# A helical minibinder against an HNH endonuclease

Target, an HNH endonuclease from Enterobacterales: MKKAVVINQSEVKRLLKYCPESGLFTWAIKPSAGVDCGNVAGTKNTQGYISILIKRKSYKAHRLAWLYMTGHIPNWVDHVNGVRDDNRWVNLRECTPQQNAINAKLRKDSSSGVKGVYWHATTKKWTAQANCKGKRVHLGRFSSIEEAIIAREKYVKDNFDLRFYREN

Starting binder, 68 residues: DEALEAELAELIRQLVDEDDPDVKTEIYQKLYEAVKRHGPSDPAERSQLYYELFLRLLRRARAERAAQ

Predicted structure:
Amino acid sequence: MKKAVVINQSEVKRLLKYCPESGLFTWAIKPSAGVDCGNVAGTKNTQGYISILIKRKSYKAHRLAWLYMTGHIPNWVDHVNGVRDDNRWVNLRECTPQQNAINAKLRKDSSSGVKGVYWHATTKKWTAQANCKGKRVHLGRFSSIEEAIIAREKYVKDNFDLRFYREN
Amino acid sequence: DEALEAELAELIRQLVDEDDPDVKTEIYQKLYEAVKRHGPSDPAERSQLYYELFLRLLRRARAERAAQ
């Protein structure tokens, strides 16, 4: 279970202004020396999420956005398009940790444009993989991209709730 | 759902024409509430449906405005 957000909606709205269209937070009150009211809040961390420091505690911007818009804190908030710094309101969803892992794009593989399928230059084959409960599962290497995609889709279908995993 | 799609389409047309950021935020909240009331009960399915409908309807609303 993810850690609960300890800040409430009123405090987030006091300190920050969220734009659901752009996905950006800006400071409504000067937060510290060197940062002014109206500046964009947050920095991208090594995992690709935007983090905002409030009173010596770091918060994920997408979770703050959910709190800002709805007044309550879900267990998990995820990015529908898999782009972790795209915090537009339409792109945020409530989900379980397992669903979050299923829908995440493979960040380092853009060669296929398909989640969990990437070109392996050494073997000249397409590699398929999935994450299950936080662990990477190797599904094989294939001569064609279509075979790799099919293998991944079959694994996902066989191992995950189909209602949860809509539209690869 | 045809009724849900019609409600979202109207709200998104209002969104495209709106310049006030606070009113835009209110429209986004109304869109979420409409999907919560009338969409799938599962939050993940609801959010995926909303994302897909929103993008399609937004493209349509922008195209309609540009044709004016």

All structures and binding effects described here are predicted by computation; none has been measured.

The binder meets the target mainly through its second and third helices. Helix 2 covers a largely nonpolar patch formed by the target's P20, W66, M69 and W89, while binder D22 and K24 form salt bridges with target K17 and E21. Helix 3 lies across the target's V80, V90, N91 and R93. Each mutant is made from the incumbent, the best design so far, and compared with it. All changes are in the binder.

## Y32F and E52M

Y32, in helix 2, rests against target W66, T70 and W89; E52, in helix 3, has no lasting contact. The pair of changes is predicted to be helpful, and the mutant becomes the incumbent.

F32 keeps the same neighbors without the hydroxyl, and M52 reaches target E153. The binder shifts, bringing its Y51 onto target I149 and taking its P43 off target E94. Removing a negative charge near E153 may help, but neither change is tested alone.

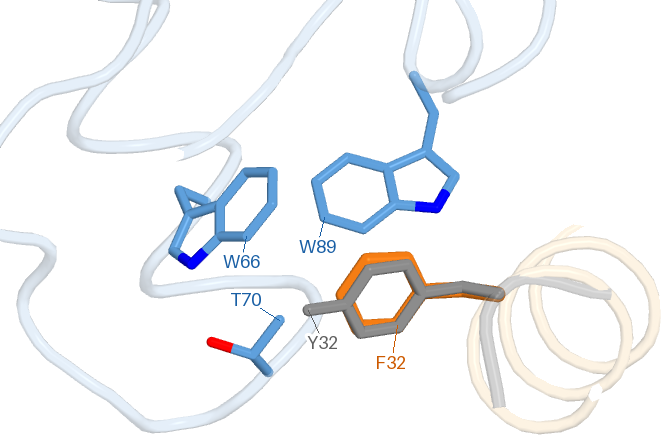
Y32F beside target W66, T70 and W89, with the old binder overlaid on the new pose, the old side chain gray, the new one orange and target residues blue. Here and below, any dashes link polar atoms that lie close in one sampled model; the discussion ignores those that don't recur across predictions.

## Q29M and L49V

Q29, in helix 2, touches target M69 and hydrogen-bonds to its backbone, while L49, in helix 3, touches target L162. The predicted effect is positive, and both changes carry forward.

M29 gives up the hydrogen bond but lies against both M69 and W89 of the target. V49 makes no steady contact, and binder Y51 now meets target N81. A flexible, nonpolar methionine plausibly suits this patch better than an amide, although V49 may contribute indirectly.

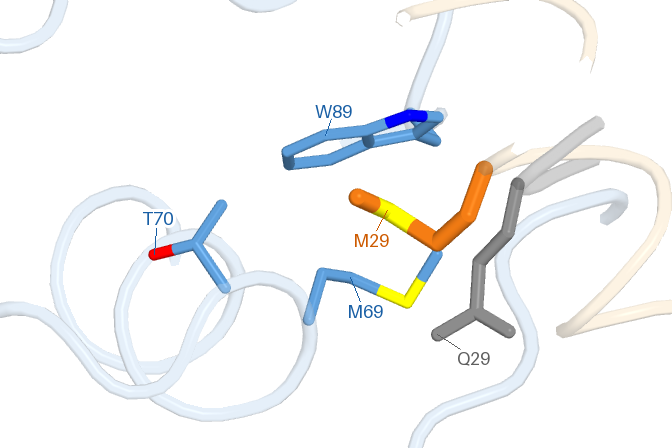
Q29M with target M69, T70 and W89.

## M52A and F54T

In helix 3, M52 now touches target I149 and E153, and F54 rests on target V90. This mutant is predicted to be very harmful and is set aside.

A52 loses contact, whereas T54 still reaches V90. The binder moves, its L55 leaving target E146 and its D1 forming hydrogen bonds to target H120 and the A121 backbone. Those bonds apparently cannot make up for shrinking two large nonpolar side chains.

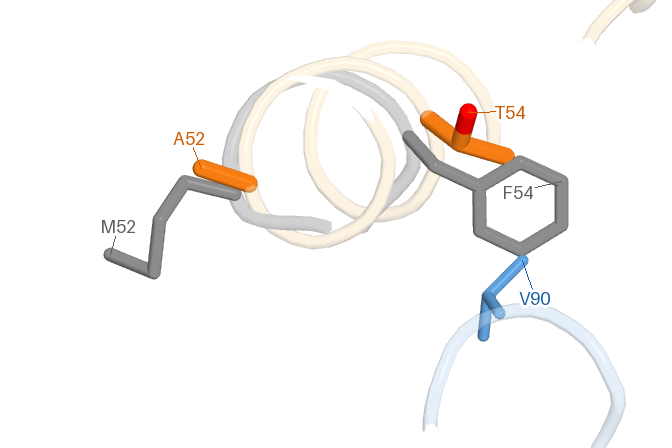
M52A and F54T with target V90, the old binder overlaid on the new pose.

## M29R and Y50S

M29 lies against target M69 and W89, and Y50, in helix 3, against target V90. The predicted effect is strongly negative, so the incumbent stays.

No reliable binding arrangement emerges, leaving no new contacts to interpret. A charge on the nonpolar patch, the loss of a ring beside V90, or both could be responsible.

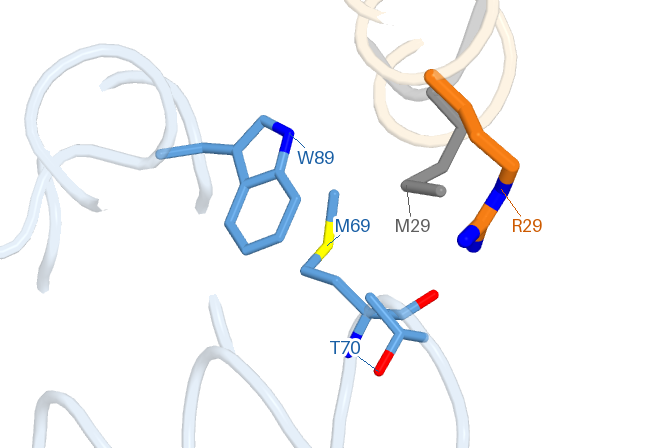
M29R with target M69, T70 and W89, the mutant overlaid on the earlier pose.

## A44F and L55F

Both positions are in helix 3, where A44 only grazes target R93 and Q99, and L55 touches target E146. Together the changes are predicted to be helpful, giving a new incumbent.

F44 settles against target R93, Q99 and N103, and F55 spans target V90, E146 and I150. Binder Q48 also gains a hydrogen bond to R93. The rings probably cover surface that the smaller residues leave open, though their separate shares are unknown.

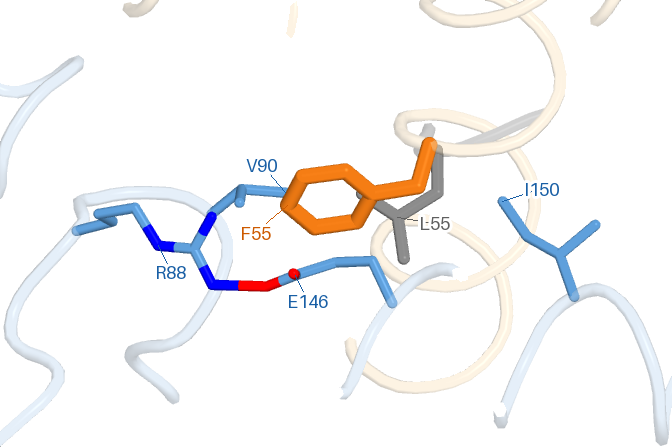
L55F with target R88, V90, E146 and I150.

## M29R and Q48A

M29 contacts target M69 and W89; Q48, in helix 3, hydrogen-bonds to target R93. The combination is predicted to be harmful and is not kept.

R29 bonds to the M69 backbone but loses methionine's packing, and A48 has no steady partner. As the binder shifts, Y51 loses a hydrogen bond to target N81 and M52 leaves target I149. The new backbone bond seems a poor exchange for losses on both helices.

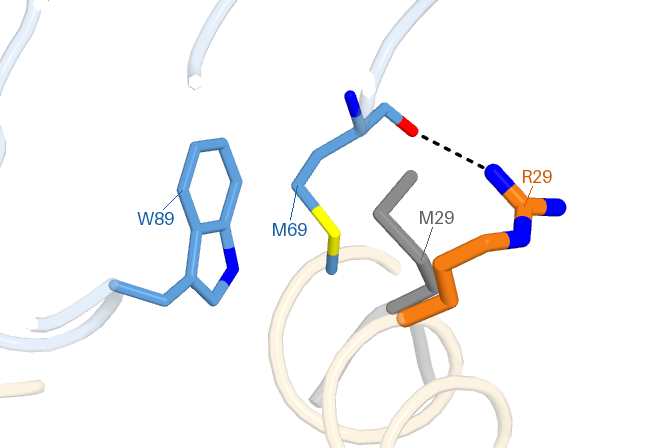
M29R with target M69 and W89.

## M29R and F32H

These helix 2 residues share target W89, with M29 also touching target M69 and F32 target W66. The predicted effect is negative, and the incumbent stands.

H32 retains the phenylalanine's neighbors. R29 again bonds to the M69 backbone, but sits near the positive charge of target K13. Binder Y51 and M52 lose their packing against target N81 and I149, respectively. Charge repulsion and a more polar face on helix 2 are both plausible costs.

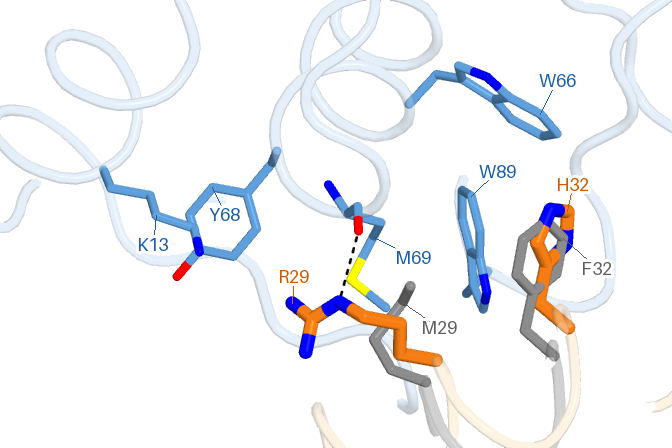
M29R and F32H with target K13, W66, Y68, M69 and W89.

## Y28W and F32L

Y28, in helix 2, sits among target P20, E21 and W89; a turn away, F32 meets target W66 and W89. The changes are predicted to be very harmful, and both are dropped.

The mutant cannot be placed on the target with confidence. Tryptophan may be too bulky at 28, or leucine may match the target's tryptophans less well than a flat ring, but there are no contacts to settle the question.

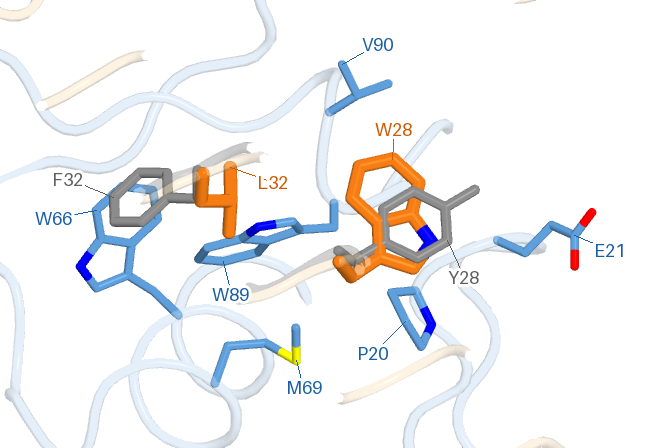
Y28W and F32L with target P20, E21, W66 and W89, the mutant overlaid on the earlier pose.

## D1M and Y51R

D1, at the binder's amino terminus, has no steady contact. Y51, in helix 3, nestles among target V80, N81, V90, N91 and I149 and hydrogen-bonds to N81. The predicted effect is strongly negative, leaving the incumbent in place.

M1 makes no lasting contact either, and R51 retains only V80. The binder shifts, its K24 pressing against target E21 while Q48 and M52 lose target R93 and I149. Removing the well-enclosed tyrosine is the likelier cause.

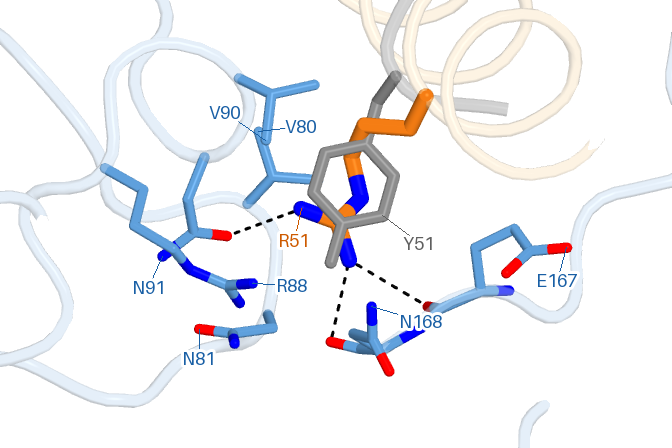
Y51R with target V80, N81, R88, V90 and N91.

## D1M and M29R

The terminal D1 has no regular partner, while M29 covers target M69 and W89. This pairing is predicted to be harmful and goes no further.

M1 gains no steady contact, R29 only brushes M69, and binder M52 loses target I149. With position 1 outside the interface, the result suggests that methionine's nonpolar packing at 29 matters in its own right.

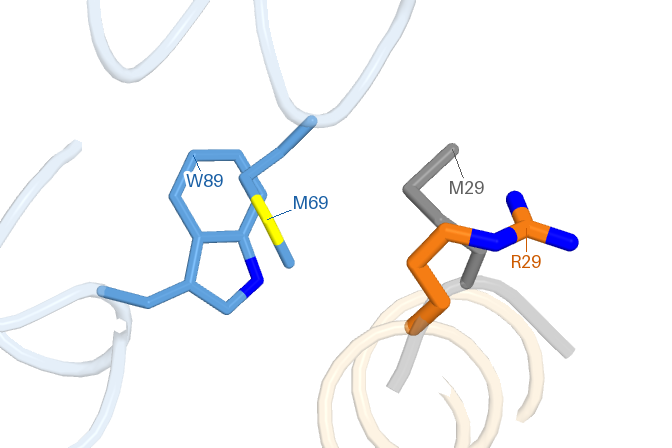
M29R beside target M69 and W89.

## V35A and Y51R

V35, in helix 2, makes no lasting target contact; Y51 fills the space bounded by target V80, N81, V90, N91 and I149. The mutant is predicted to be very harmful, and the incumbent remains.

A35 stays out of the interface. In a shifted pose, R51 touches V80 and forms a salt bridge with target E153, but also approaches the positive target R93. Binder Y28 and F32 gain contacts, while M29, Q48 and M52 lose some. Even with an acidic partner, arginine appears unable to replace the tyrosine's fit.

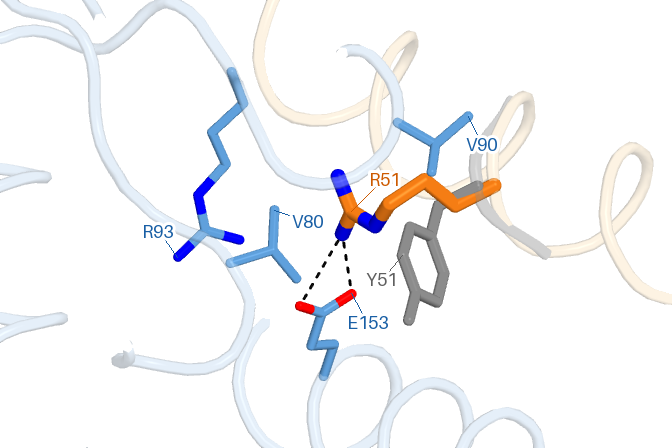
Y51R with target V80, V90, R93 and E153, the old binder overlaid on the new pose.

## Y51H and R56F

Y51 occupies its pocket and bonds to target N81, whereas R56, further along helix 3, scarcely reaches target I150. The predicted effect is strongly negative; neither change is retained.

The model yields no dependable complex. Histidine may be too small and polar for the tyrosine's place, although a cost from F56 cannot be excluded.

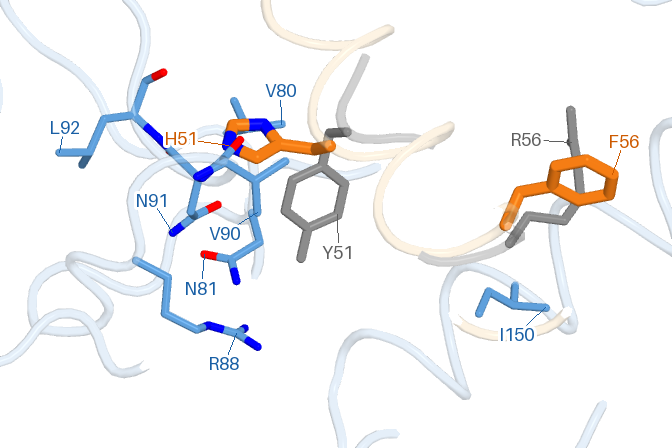
Y51H and R56F with target V80, N81, V90, N91 and I150, the mutant overlaid on the earlier pose.

## F32H and F54I

F32 touches target W66 and W89 from helix 2, and F54 touches target V90 from helix 3. Replacing both is predicted to be very harmful, so the phenylalanines stay.

Each new residue keeps its predecessor's partners, yet the binder shifts. Its T25 leaves target P20 and its Q48 loses the bond to target R93, while its K24 gains packing against target E21. These contacts explain the size of the loss poorly; the original rings may help set how the helices sit.

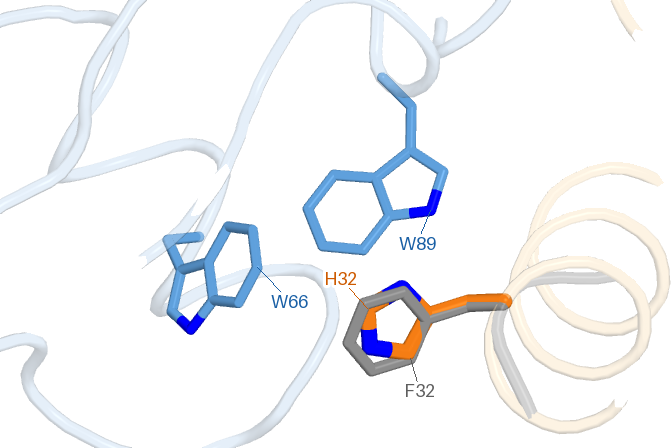
F32H with target W66 and W89, the old binder overlaid on the new pose.

## F44H and Y51W

F44 lies on target R93, Q99 and N103, and Y51 combines pocket packing with its bond to target N81. Here the predicted effect is strongly negative, and the incumbent is unchanged.

H44 touches and hydrogen-bonds to R93 but loses the other neighbors. W51 keeps the tyrosine's packing partners without the N81 bond, and binder Q48 and M52 lose target R93 and I149. Aromatic character alone seems insufficient, with ring size and the placement of polar atoms probably mattering at one or both positions.

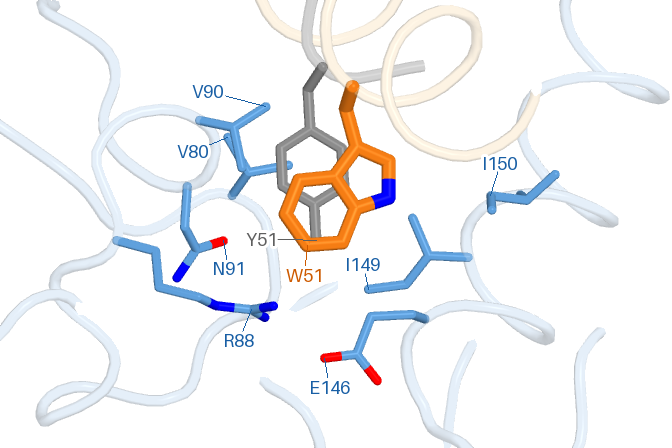
Y51W with target V80, V90, N91 and I149.

## Q48M and F54I

Q48 supplies a hydrogen bond to target R93, and F54 leans on target V90. The mutant is predicted to be very harmful and is discarded.

M48 trades the bond for contact with target V80, and I54 still touches V90. Binder K24 and Y28 gain packing, but T25 loses target P20 and Y51 loses target N81 altogether. Extra nonpolar contact apparently fails to offset the lost hydrogen bonds, the missing ring at 54, or both.

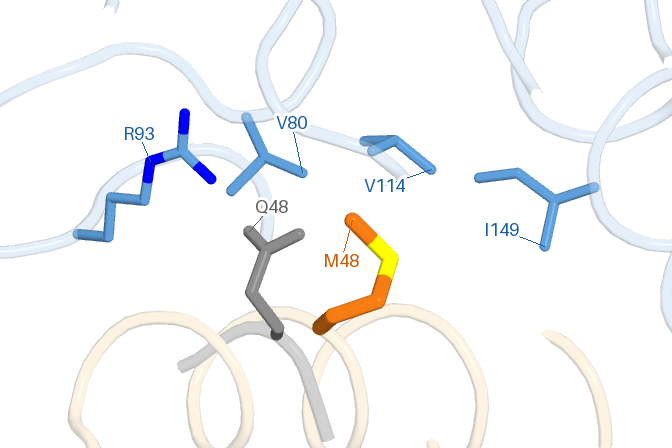
Q48M with target V80, R93, V114 and I149.

## D42Q and F44Y

D42, in the loop before helix 3, grazes target Q99, while F44 covers target R93, Q99 and N103. The changes are predicted to be harmless but bring no clear gain, so the incumbent is kept.

Q42 has no steady contact. Y44 lies against target R93, C95 and Q99 and hydrogen-bonds to R93 and N103. This polar surface seems to accept a hydroxyl, with the new bonds perhaps only repaying the cost of taking it out of water.

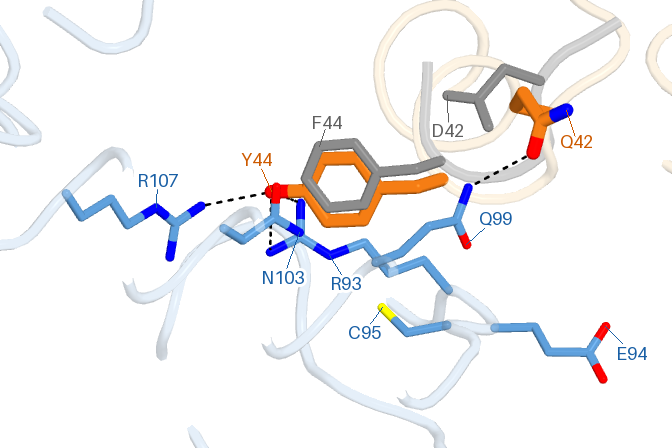
F44Y and D42Q with target R93, C95, Q99 and N103.

## The resulting design

The best design overall has the sequence: DEALEAELAELIRQLVDEDDPDVKTEIYMKLFEAVKRHGPSDPFERSQVYYMLFFRLLRRARAERAAQ

It carries Q29M, Y32F, A44F, L49V, E52M and L55F. It is predicted to be far better than the starting binder, and its interface is modelled with confidence.

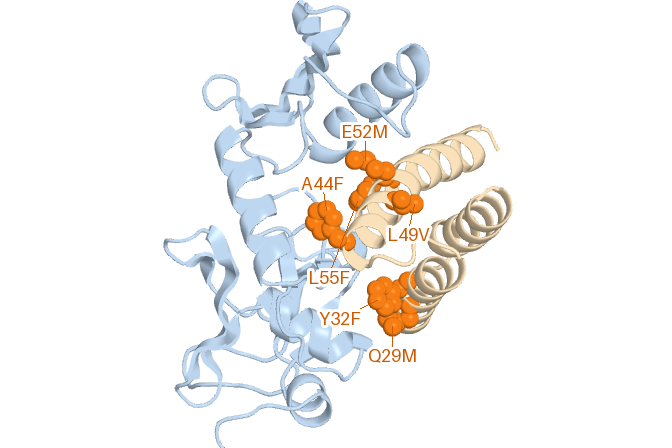
The whole final complex, with the target pale blue, the binder pale orange and the side chains that differ from the start shown as orange spheres.

## What this target wants from a binder

On helix 2, the predictions favor a largely nonpolar face, with T25, Y28, M29 and F32 covering the target's P20, W66, M69 and W89. Binder D22 and K24 add complementary charges beside this patch, though neither is varied.

On helix 3, they favor tyrosine at 51, which both fills a pocket and bonds to target N81; every mutant with arginine, histidine or tryptophan there fares far worse. Binder Y50, F54 and F55 surround target V90 with rings, M52 reaches target I149, and Q48 gives target R93 a polar partner. At 44, either phenylalanine or tyrosine appears suitable.

The predictions argue against arginine at 29 or 51, and against smaller or more polar replacements for the rings at 32, 50 and 54. Because the changes come in pairs, these preferences remain inferences. Taken together, they favor broad, well-fitted packing on both helices, and give little reason to sacrifice it for a new hydrogen bond or salt bridge.